Engineer: What is the target, and where does the binder sit?

Analyst: It is a bacterial lysozyme. The site takes in a loop near its N-terminus, the helix that follows, and a second helical stretch, with nonpolar patches flanked by charged residues. Every structure and binding outcome here is computed rather than measured.

Engineer: The target sequence is: MNSYKISVRGIDFIKNEEGCKLKAYRDQVGVPTIGIGHTGPDVFMGKTITSAEALRLLDSDLDRFEACVNKCVTQPLTQQMFDACVSFAFNAGEGAFRGSTLLKVINKNPRDPDIRKQFNRWVFGTRNGEKVKLPVLVARREREANLYFS

The starting antibody Fv is: VH: QVQLVQSGAEVKKPGSSVKVSCKASGGTLSNYFVSWVRQAPGQGLEWMGGIVPSFDATNYAQKFQGRVTITADESTSTAYMELSSLRSEDTAVYYCARSGVFATSSSGYDLNALDIWGQGTTVTVSS VL: QSALTQPASVSASPGQSITISCTGTSSDVKNLAFASWYQQHPGKAPKLLIFDVSKRASGVSHRFSGSKSGNTASLTISGLQAEDEADYYCASRLSIISYVFGTGTKVTVL

Predicted starting complex, target first:
């Protein structure tokens, strides 16, 4: 069982990908979002938080996604491989990571160059009931793959 | 080269409060986690709490919750720790130290540890 | 309720090697992923020796090395010298905004 923790570099990566908004907004697919990429039943449109609360939400959210990656990945990872996986799970969701071919390829060989392709498959969102390729996800998945292989 | 310079020694009566400062010179405290750590005579290091100044985000060890207040002033690159309702067992050396929260440069300097410490501030609580 | 336990003291003669353990006692202390080690001479502030389990801080002698196995981090001092007599602490980052220190180890050079 792996027991890695996200590094300062990985936390910075997620913050830069998610930004920080102190007022609730809807993301690219309409999900209510606040702080540093925080979503959930506690987020309603019109909500405001402080910058301190945004950081505390990030800290709490990271524990969950770290646990997911540590439980799912059975191979030794470098720190940057782990950070990239946490960023992926943070954005795409725990269930998406658990069920992904990305995870299956990592568990066979964490140095498999196909891993870049597996990151880059996760570039769609749902808008008005339709599956849409999102340029923001295309760019993010490539940056996550770059982090993984850095 | 960044240094953390703390305020001078204090002698306090029981029941009073003390406020210790920690100023960064040659650098900034923004986007760093500034910890306060104390050490009673002959004892080990004890984490009290800390702040991320750019987020005004504080956290306190449970033992000190309700008695400690940690603040920061980004314009002067200074963090402060105030301990109230002082008792004789609060006699200790109080240190500030920094670690990373977010990388503030592209250098890849990864601050998962307390890399820079202040010189310490002796607080003596005597009746 | 420190989550990190160290031996209270260790002693050895000059030129010998010693190892100081730092053990997490609960599931939450698997945060040893970023174990760090600090040296403190009497009357002085702690000084960072090792970060990220095994990386030496700038200017730290190669006689100091760090490692981890399971929930135990270790600091090894090889070729023990008189100036290595000090207190040694491990620490770990628990979250973005929390740290924990080990109980400390006094090293005596005989």

Numbering runs sequentially along each chain, and the best design so far serves as the parent sequence.

The first variant has heavy-chain A103I and S105P, both in CDR-H3. Ala103 rests against target Asp12, while Ser105 has no lasting contact. Should we expect the binder to improve?

Analyst: No, expect a steep decline, with no reliable pose. Isoleucine adds bulk and proline restricts the backbone, so either might disturb the loop. Neither is kept.

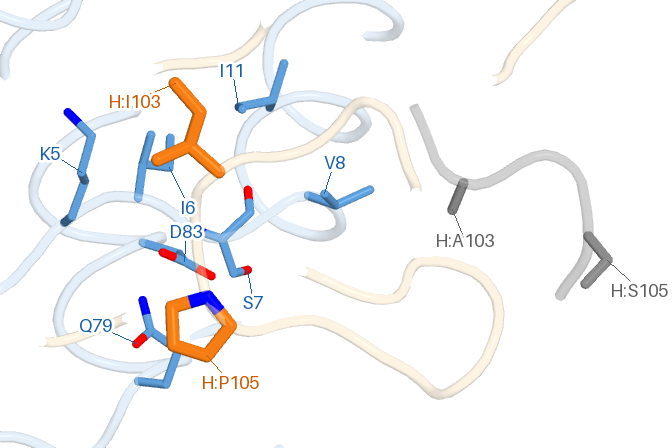
Heavy-chain A103I and S105P overlaid on the parent pose near target Ser7, Val8 and Ile11, with old side chains gray, new ones orange and target residues blue. In every panel, a dashed line is a polar contact in that particular model; only those that persist from model to model count as bonds in the text.

Engineer: Next, heavy-chain A103I comes with G100L, where the glycine only grazes target Val8. How would you characterise the impact on the bound state?

Analyst: It is predicted to be stabilised, and both substitutions enter the parent sequence. Leu100 packs against target Val8, while Ile103 covers Val8, Arg9 and Asp12 and hydrogen-bonds to Asp12 through its backbone. Heavy-chain Asp110 also gains hydrogen bonds to target Ser7 and the Arg9 backbone. The larger nonpolar pair probably fills space around Val8. In hindsight, either Pro105 was the earlier problem or Ile103 needs Leu100.

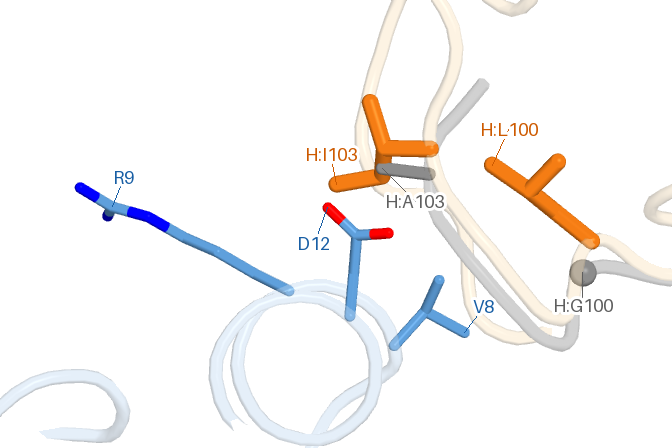
Heavy-chain A103I and G100L beside target Val8, Arg9 and Asp12.

Engineer: Consider heavy-chain F55N and F102W with light-chain K30Y. Phe55, in CDR-H2, lies against target Lys15, Ile36, Ser51 and Leu55, and Phe102 against Ile11, Lys15 and Leu55. Lys30 sits near target Lys5 and forms a salt bridge with Glu66. What's the verdict?

Analyst: Strongly unfavourable in the prediction, and no dependable complex emerges. Losing one ring, enlarging another or removing the salt bridge could each be responsible.

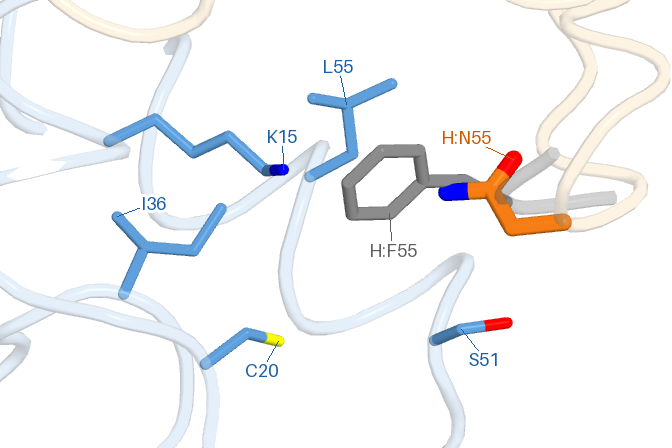
Heavy-chain F55N overlaid on the parent pose near target Lys15, Ile36, Ser51 and Leu55.

Engineer: Now take heavy-chain L100K and N112L with light-chain I97K. Leu100 and Asn112 both touch target Val8, and Asn112 also meets Ser7 and hydrogen-bonds to the Val8 backbone. Ile97 brushes target Leu55, Arg56 and Asp59. Is affinity lost or gained?

Analyst: It loses a great deal of predicted affinity, and its placement is uncertain. Lysine brings charge to a nonpolar contact at heavy-chain 100, and leucine cannot make a side-chain hydrogen bond at 112. Both are plausible costs, but neither is isolated.

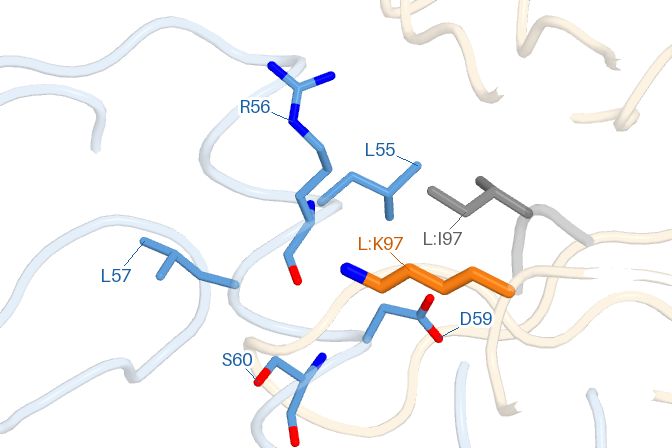
Light-chain I97K overlaid on the parent pose near target Leu55, Arg56 and Asp59.

Engineer: Heavy-chain F55Y adds a hydroxyl to the ring beside target Ser51 and Leu55. It comes with heavy-chain D110S, replacing the aspartate that bonds to target Ser7 and Arg9. Should we expect an improvement?

Analyst: No, expect a large decline, without a trustworthy pose. Serine is shorter and uncharged, so it may fail to hold Ser7 and Arg9, though the tyrosine could also contribute.

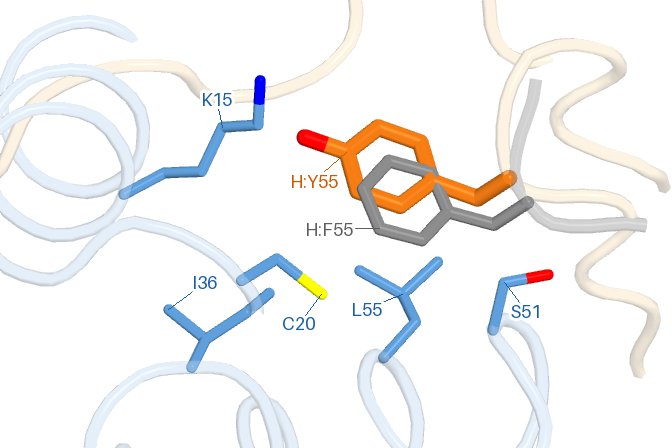
Heavy-chain F55Y overlaid on the parent pose near target Lys15, Ile36, Ser51 and Leu55.

Engineer: What do heavy-chain V101A and N112D do to the bound state? Val101 lightly touches target Val8 and Ile11, and Asn112 bonds to the Val8 backbone.

Analyst: The modelled bound state is severely destabilised, with no settled pose. Aspartate cannot donate a hydrogen bond to a backbone carbonyl as asparagine can, which may matter, as may the smaller side chain at 101.

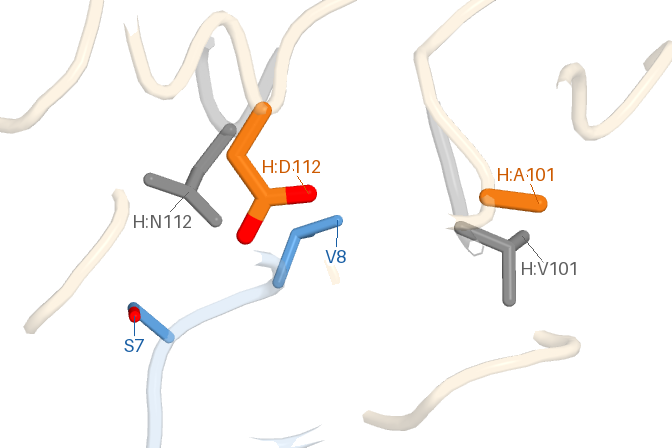
Heavy-chain N112D and V101A beside target Ser7 and Val8.

Engineer: What's the verdict on heavy-chain D110T with light-chain I96L? Asp110 holds target Ser7 and Arg9, while Ile96, in CDR-L3, nestles among target Ile11, Leu55, Leu58, Asp59 and Leu62.

Analyst: Unfavourable, with much weaker predicted binding and no reliable placement. Threonine removes the charge beside Arg9, and leucine branches differently in what looks like a close fit. Either could explain it.

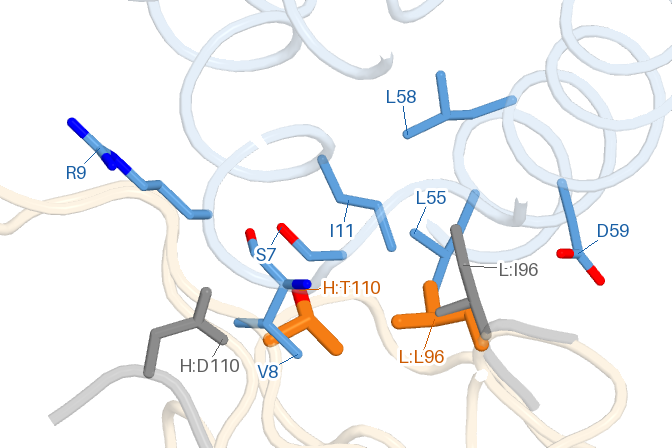
Light-chain I96L and heavy-chain D110T overlaid on the parent pose near target Ser7, Arg9, Ile11 and Leu55.

Engineer: Here heavy-chain F55Y joins heavy-chain T104P and light-chain I97L. Phe55 has its contacts around target Ser51, Thr104 has no steady partner, and Ile97 skims target Leu55, Arg56 and Asp59. Does this variant lose or gain affinity?

Analyst: It gains predicted affinity, and all three join the parent sequence. Tyr55 keeps backbone hydrogen bonds to target Ser51 and Ala52 and packs on Ser51 and Leu55, but no longer on Lys15 or Ile36. Pro104 stays off the target and Leu97 remains marginal, so the contacts don't explain the gain. Proline might steady CDR-H3. Since tyrosine is tolerated here, D110S becomes the likelier cause of that earlier decline.

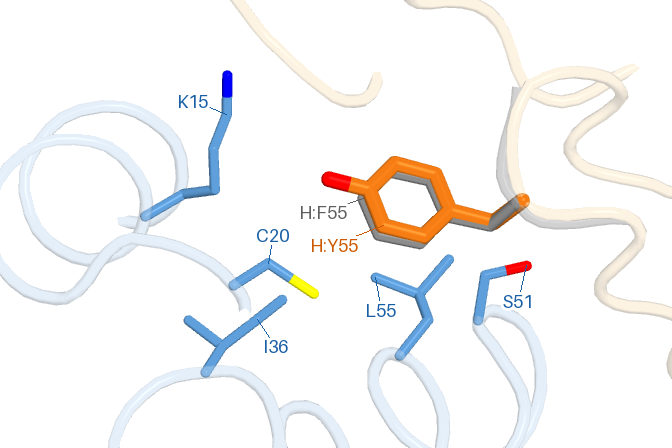
Heavy-chain F55Y beside target Lys15, Ile36, Ser51 and Leu55.

Engineer: Suppose we introduce heavy-chain Y55L and A57W with light-chain S95H. Tyr55 lies on target Ser51 and Leu55, Ala57 on Ala52 and Leu55, and Ser95 hydrogen-bonds to Asp59. Should the binder improve?

Analyst: No, a sharp decline is expected, and the pose is unresolved. Tryptophan and histidine may crowd places held by small residues, while leucine gives up the ring. Their effects can't be separated.

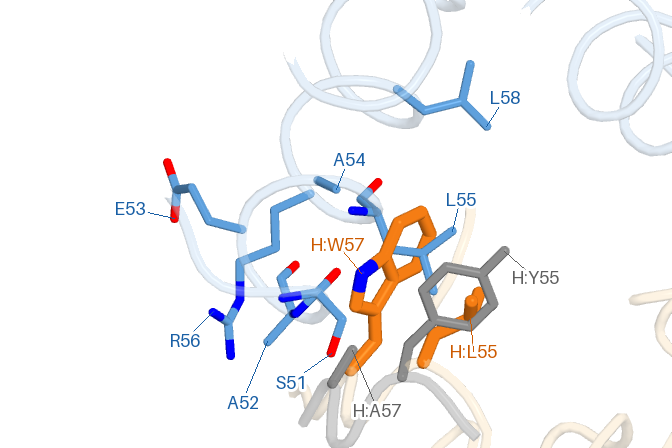
Heavy-chain Y55L and A57W overlaid on the parent pose near target Ser51, Ala52, Leu55 and Arg56.

Engineer: How does the bound state respond to heavy-chain D110N with light-chain L94A and L97M? Asp110 bonds to target Ser7 and Arg9 but also sits near the like-charged Asp83. Leu94 has a backbone hydrogen bond to target Lys5, and Leu97 makes only glancing contact.

Analyst: It is predicted to be greatly destabilised, with no credible pose. Any relief of repulsion from Asp83 is apparently not enough. Serine, threonine and asparagine at heavy-chain 110 have all accompanied large losses, though always alongside other substitutions.

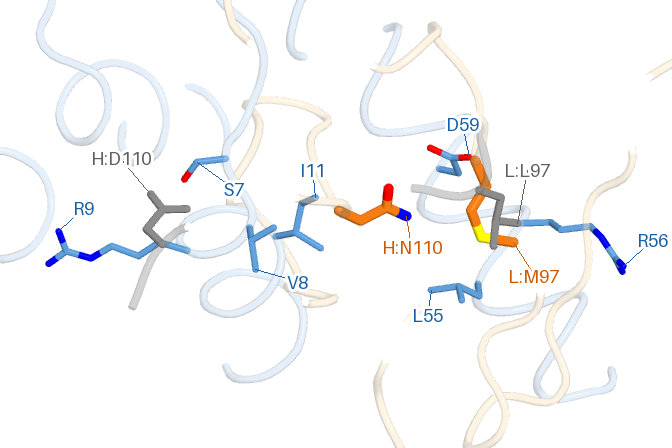
Heavy-chain D110N and light-chain L97M overlaid on the parent pose near target Ser7, Arg9, Leu55 and Asp59.

Engineer: Heavy-chain D110E lengthens that side chain next to target Ser7 and Arg9. With it comes light-chain N31S, where the asparagine grazes target Ser3, Tyr4 and Lys5. What's the verdict?

Analyst: Neutral. Predicted binding is about the same, so the parent sequence stays. Glu110 still rests on Arg9 but loses both hydrogen bonds, and Ser31 gains one to the target Ser3 backbone. Negative charge near Arg9 may matter more than those particular bonds, unless Ser31 compensates.

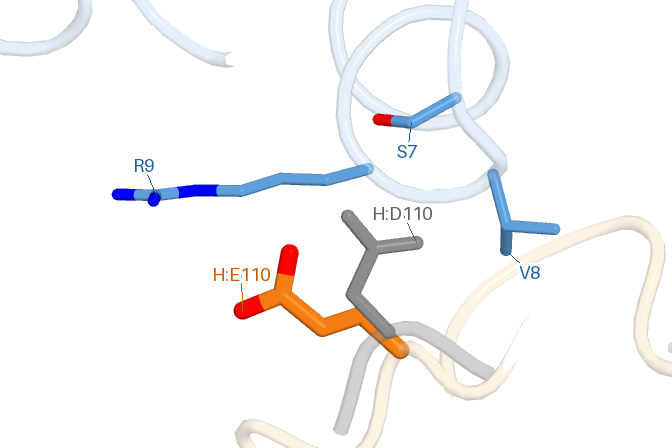
Heavy-chain D110E beside target Ser7, Val8 and Arg9.

Engineer: Take heavy-chain A57V and G108D with light-chain A33G. Ala57 touches target Ala52 and Leu55, Gly108 has no regular contact, and Ala33 brushes target Ser3 and Lys5. Is affinity lost or gained?

Analyst: Neither, by the prediction, and none is carried forward. Val57 extends its contacts to target Arg56, while Asp108 and Gly33 have no steady partner. Heavy-chain 57 seems to have room for modest growth, without evident reward.

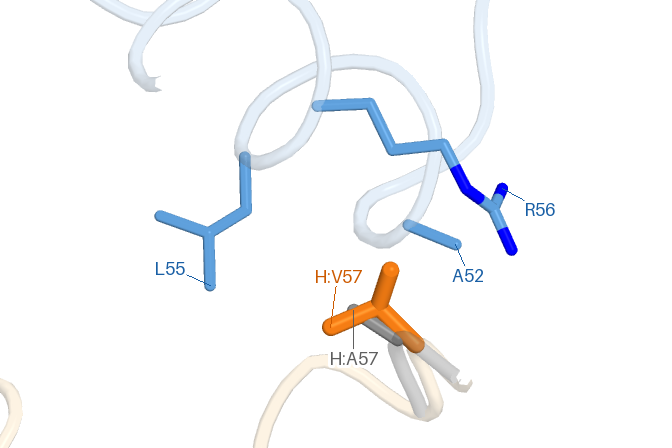
Heavy-chain A57V beside target Ala52, Leu55 and Arg56.

Engineer: Would heavy-chain Y55F with light-chain N31S and A57P improve the binder? Tyr55 lies on target Ser51 and Leu55, Asn31 skims the N-terminal loop, and this Ala57, in CDR-L2, has no stable contact.

Analyst: No, expect no meaningful change, and the parent sequence stands. Phe55 reproduces the tyrosine's contacts, and neither Ser31 nor Pro57 engages steadily. The hydroxyl therefore looks dispensable.

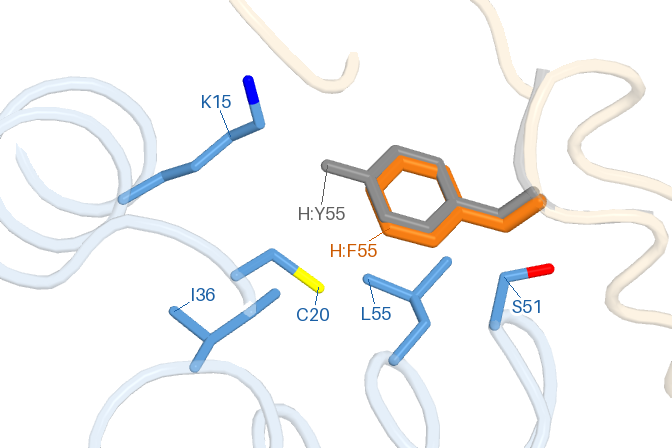
Heavy-chain Y55F beside target Lys15, Ile36, Ser51 and Leu55.

Engineer: Heavy-chain L100I and light-chain I96L swap isomers. Leu100 packs against target Val8, and Ile96 against Ile11, Leu55, Leu58 and Asp59. How would you characterise the impact?

Analyst: The computed bound state is heavily destabilised. Ile100 hardly reaches Val8, and Leu96 loses Leu58. Heavy-chain Ile103 also lets go of target Asp12, and Phe102 of Leu55. New contacts appear, including heavy-chain Ser105 with target Arg9 and Phe13, suggesting that CDR-H3 shifts. Shape seems to matter as well as hydrophobicity, though neither swap stands alone.

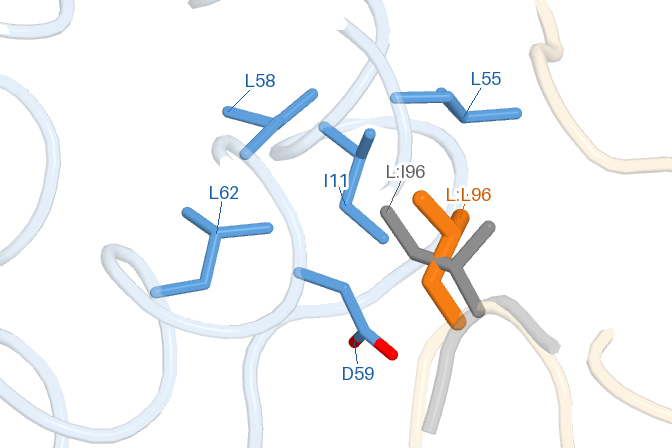
Light-chain I96L beside target Ile11, Leu55, Leu58, Asp59 and Leu62.

Engineer: What's the verdict on light-chain R93Q and L97V? Arg93 hydrogen-bonds to the target Ile6 backbone, and Leu97 just brushes Leu55, Arg56 and Asp59.

Analyst: Unfavourable, with far weaker predicted binding and no dependable pose. Glutamine may be too short to reach Ile6, though valine could also alter the loop.

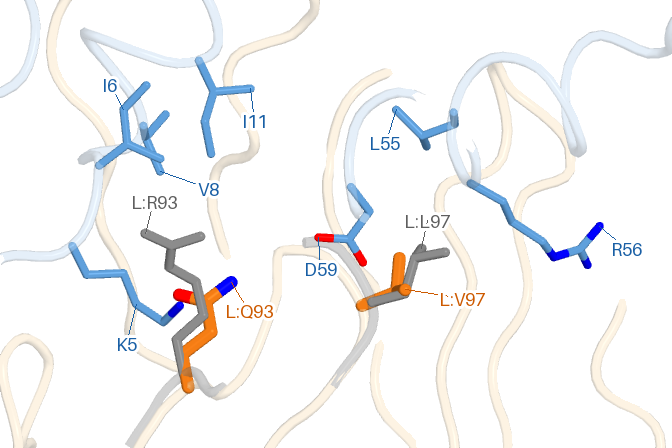
Light-chain R93Q and L97V overlaid on the parent pose near target Ile6, Leu55, Arg56 and Asp59.

Engineer: Which design comes out best overall?

Analyst: The one with heavy-chain F55Y, G100L, A103I and T104P and light-chain I97L. It is predicted to bind far better than the start, with a confidently modelled interface.

Its sequence is: VH: QVQLVQSGAEVKKPGSSVKVSCKASGGTLSNYFVSWVRQAPGQGLEWMGGIVPSYDATNYAQKFQGRVTITADESTSTAYMELSSLRSEDTAVYYCARSLVFIPSSSGYDLNALDIWGQGTTVTVSS VL: QSALTQPASVSASPGQSITISCTGTSSDVKNLAFASWYQQHPGKAPKLLIFDVSKRASGVSHRFSGSKSGNTASLTISGLQAEDEADYYCASRLSILSYVFGTGTKVTVL

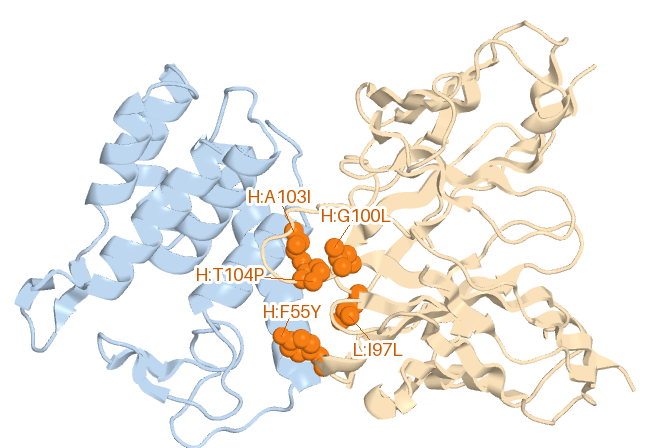
The final complex, with the target pale blue, the binder pale orange and side chains that differ from the start as orange spheres.

Engineer: So what does this target want from a binder?

Analyst: The predictions favor well-fitted nonpolar side chains: heavy-chain Leu100 and Ile103 around target Val8, heavy-chain Phe102 across Ile11, Lys15 and Leu55, and light-chain Ile96 against Ile11, Leu55 and Leu58. Light-chain Phe34 covers the N-terminal loop. Near target Ser51 and Ala52, they favor phenylalanine or tyrosine at heavy-chain 55 and a small residue at 57.

For polar contacts, they favor an acidic residue at heavy-chain 110 beside target Arg9, heavy-chain Asn112 and light-chain Arg93 bonding to the target backbone, and light-chain Ser95 bonding to Asp59. They argue against neutralising heavy-chain 110, replacing those hydrogen-bonding side chains, putting charge or much extra bulk into the nonpolar contacts, and treating leucine and isoleucine as interchangeable. Because the substitutions come in groups, each of these preferences remains an inference.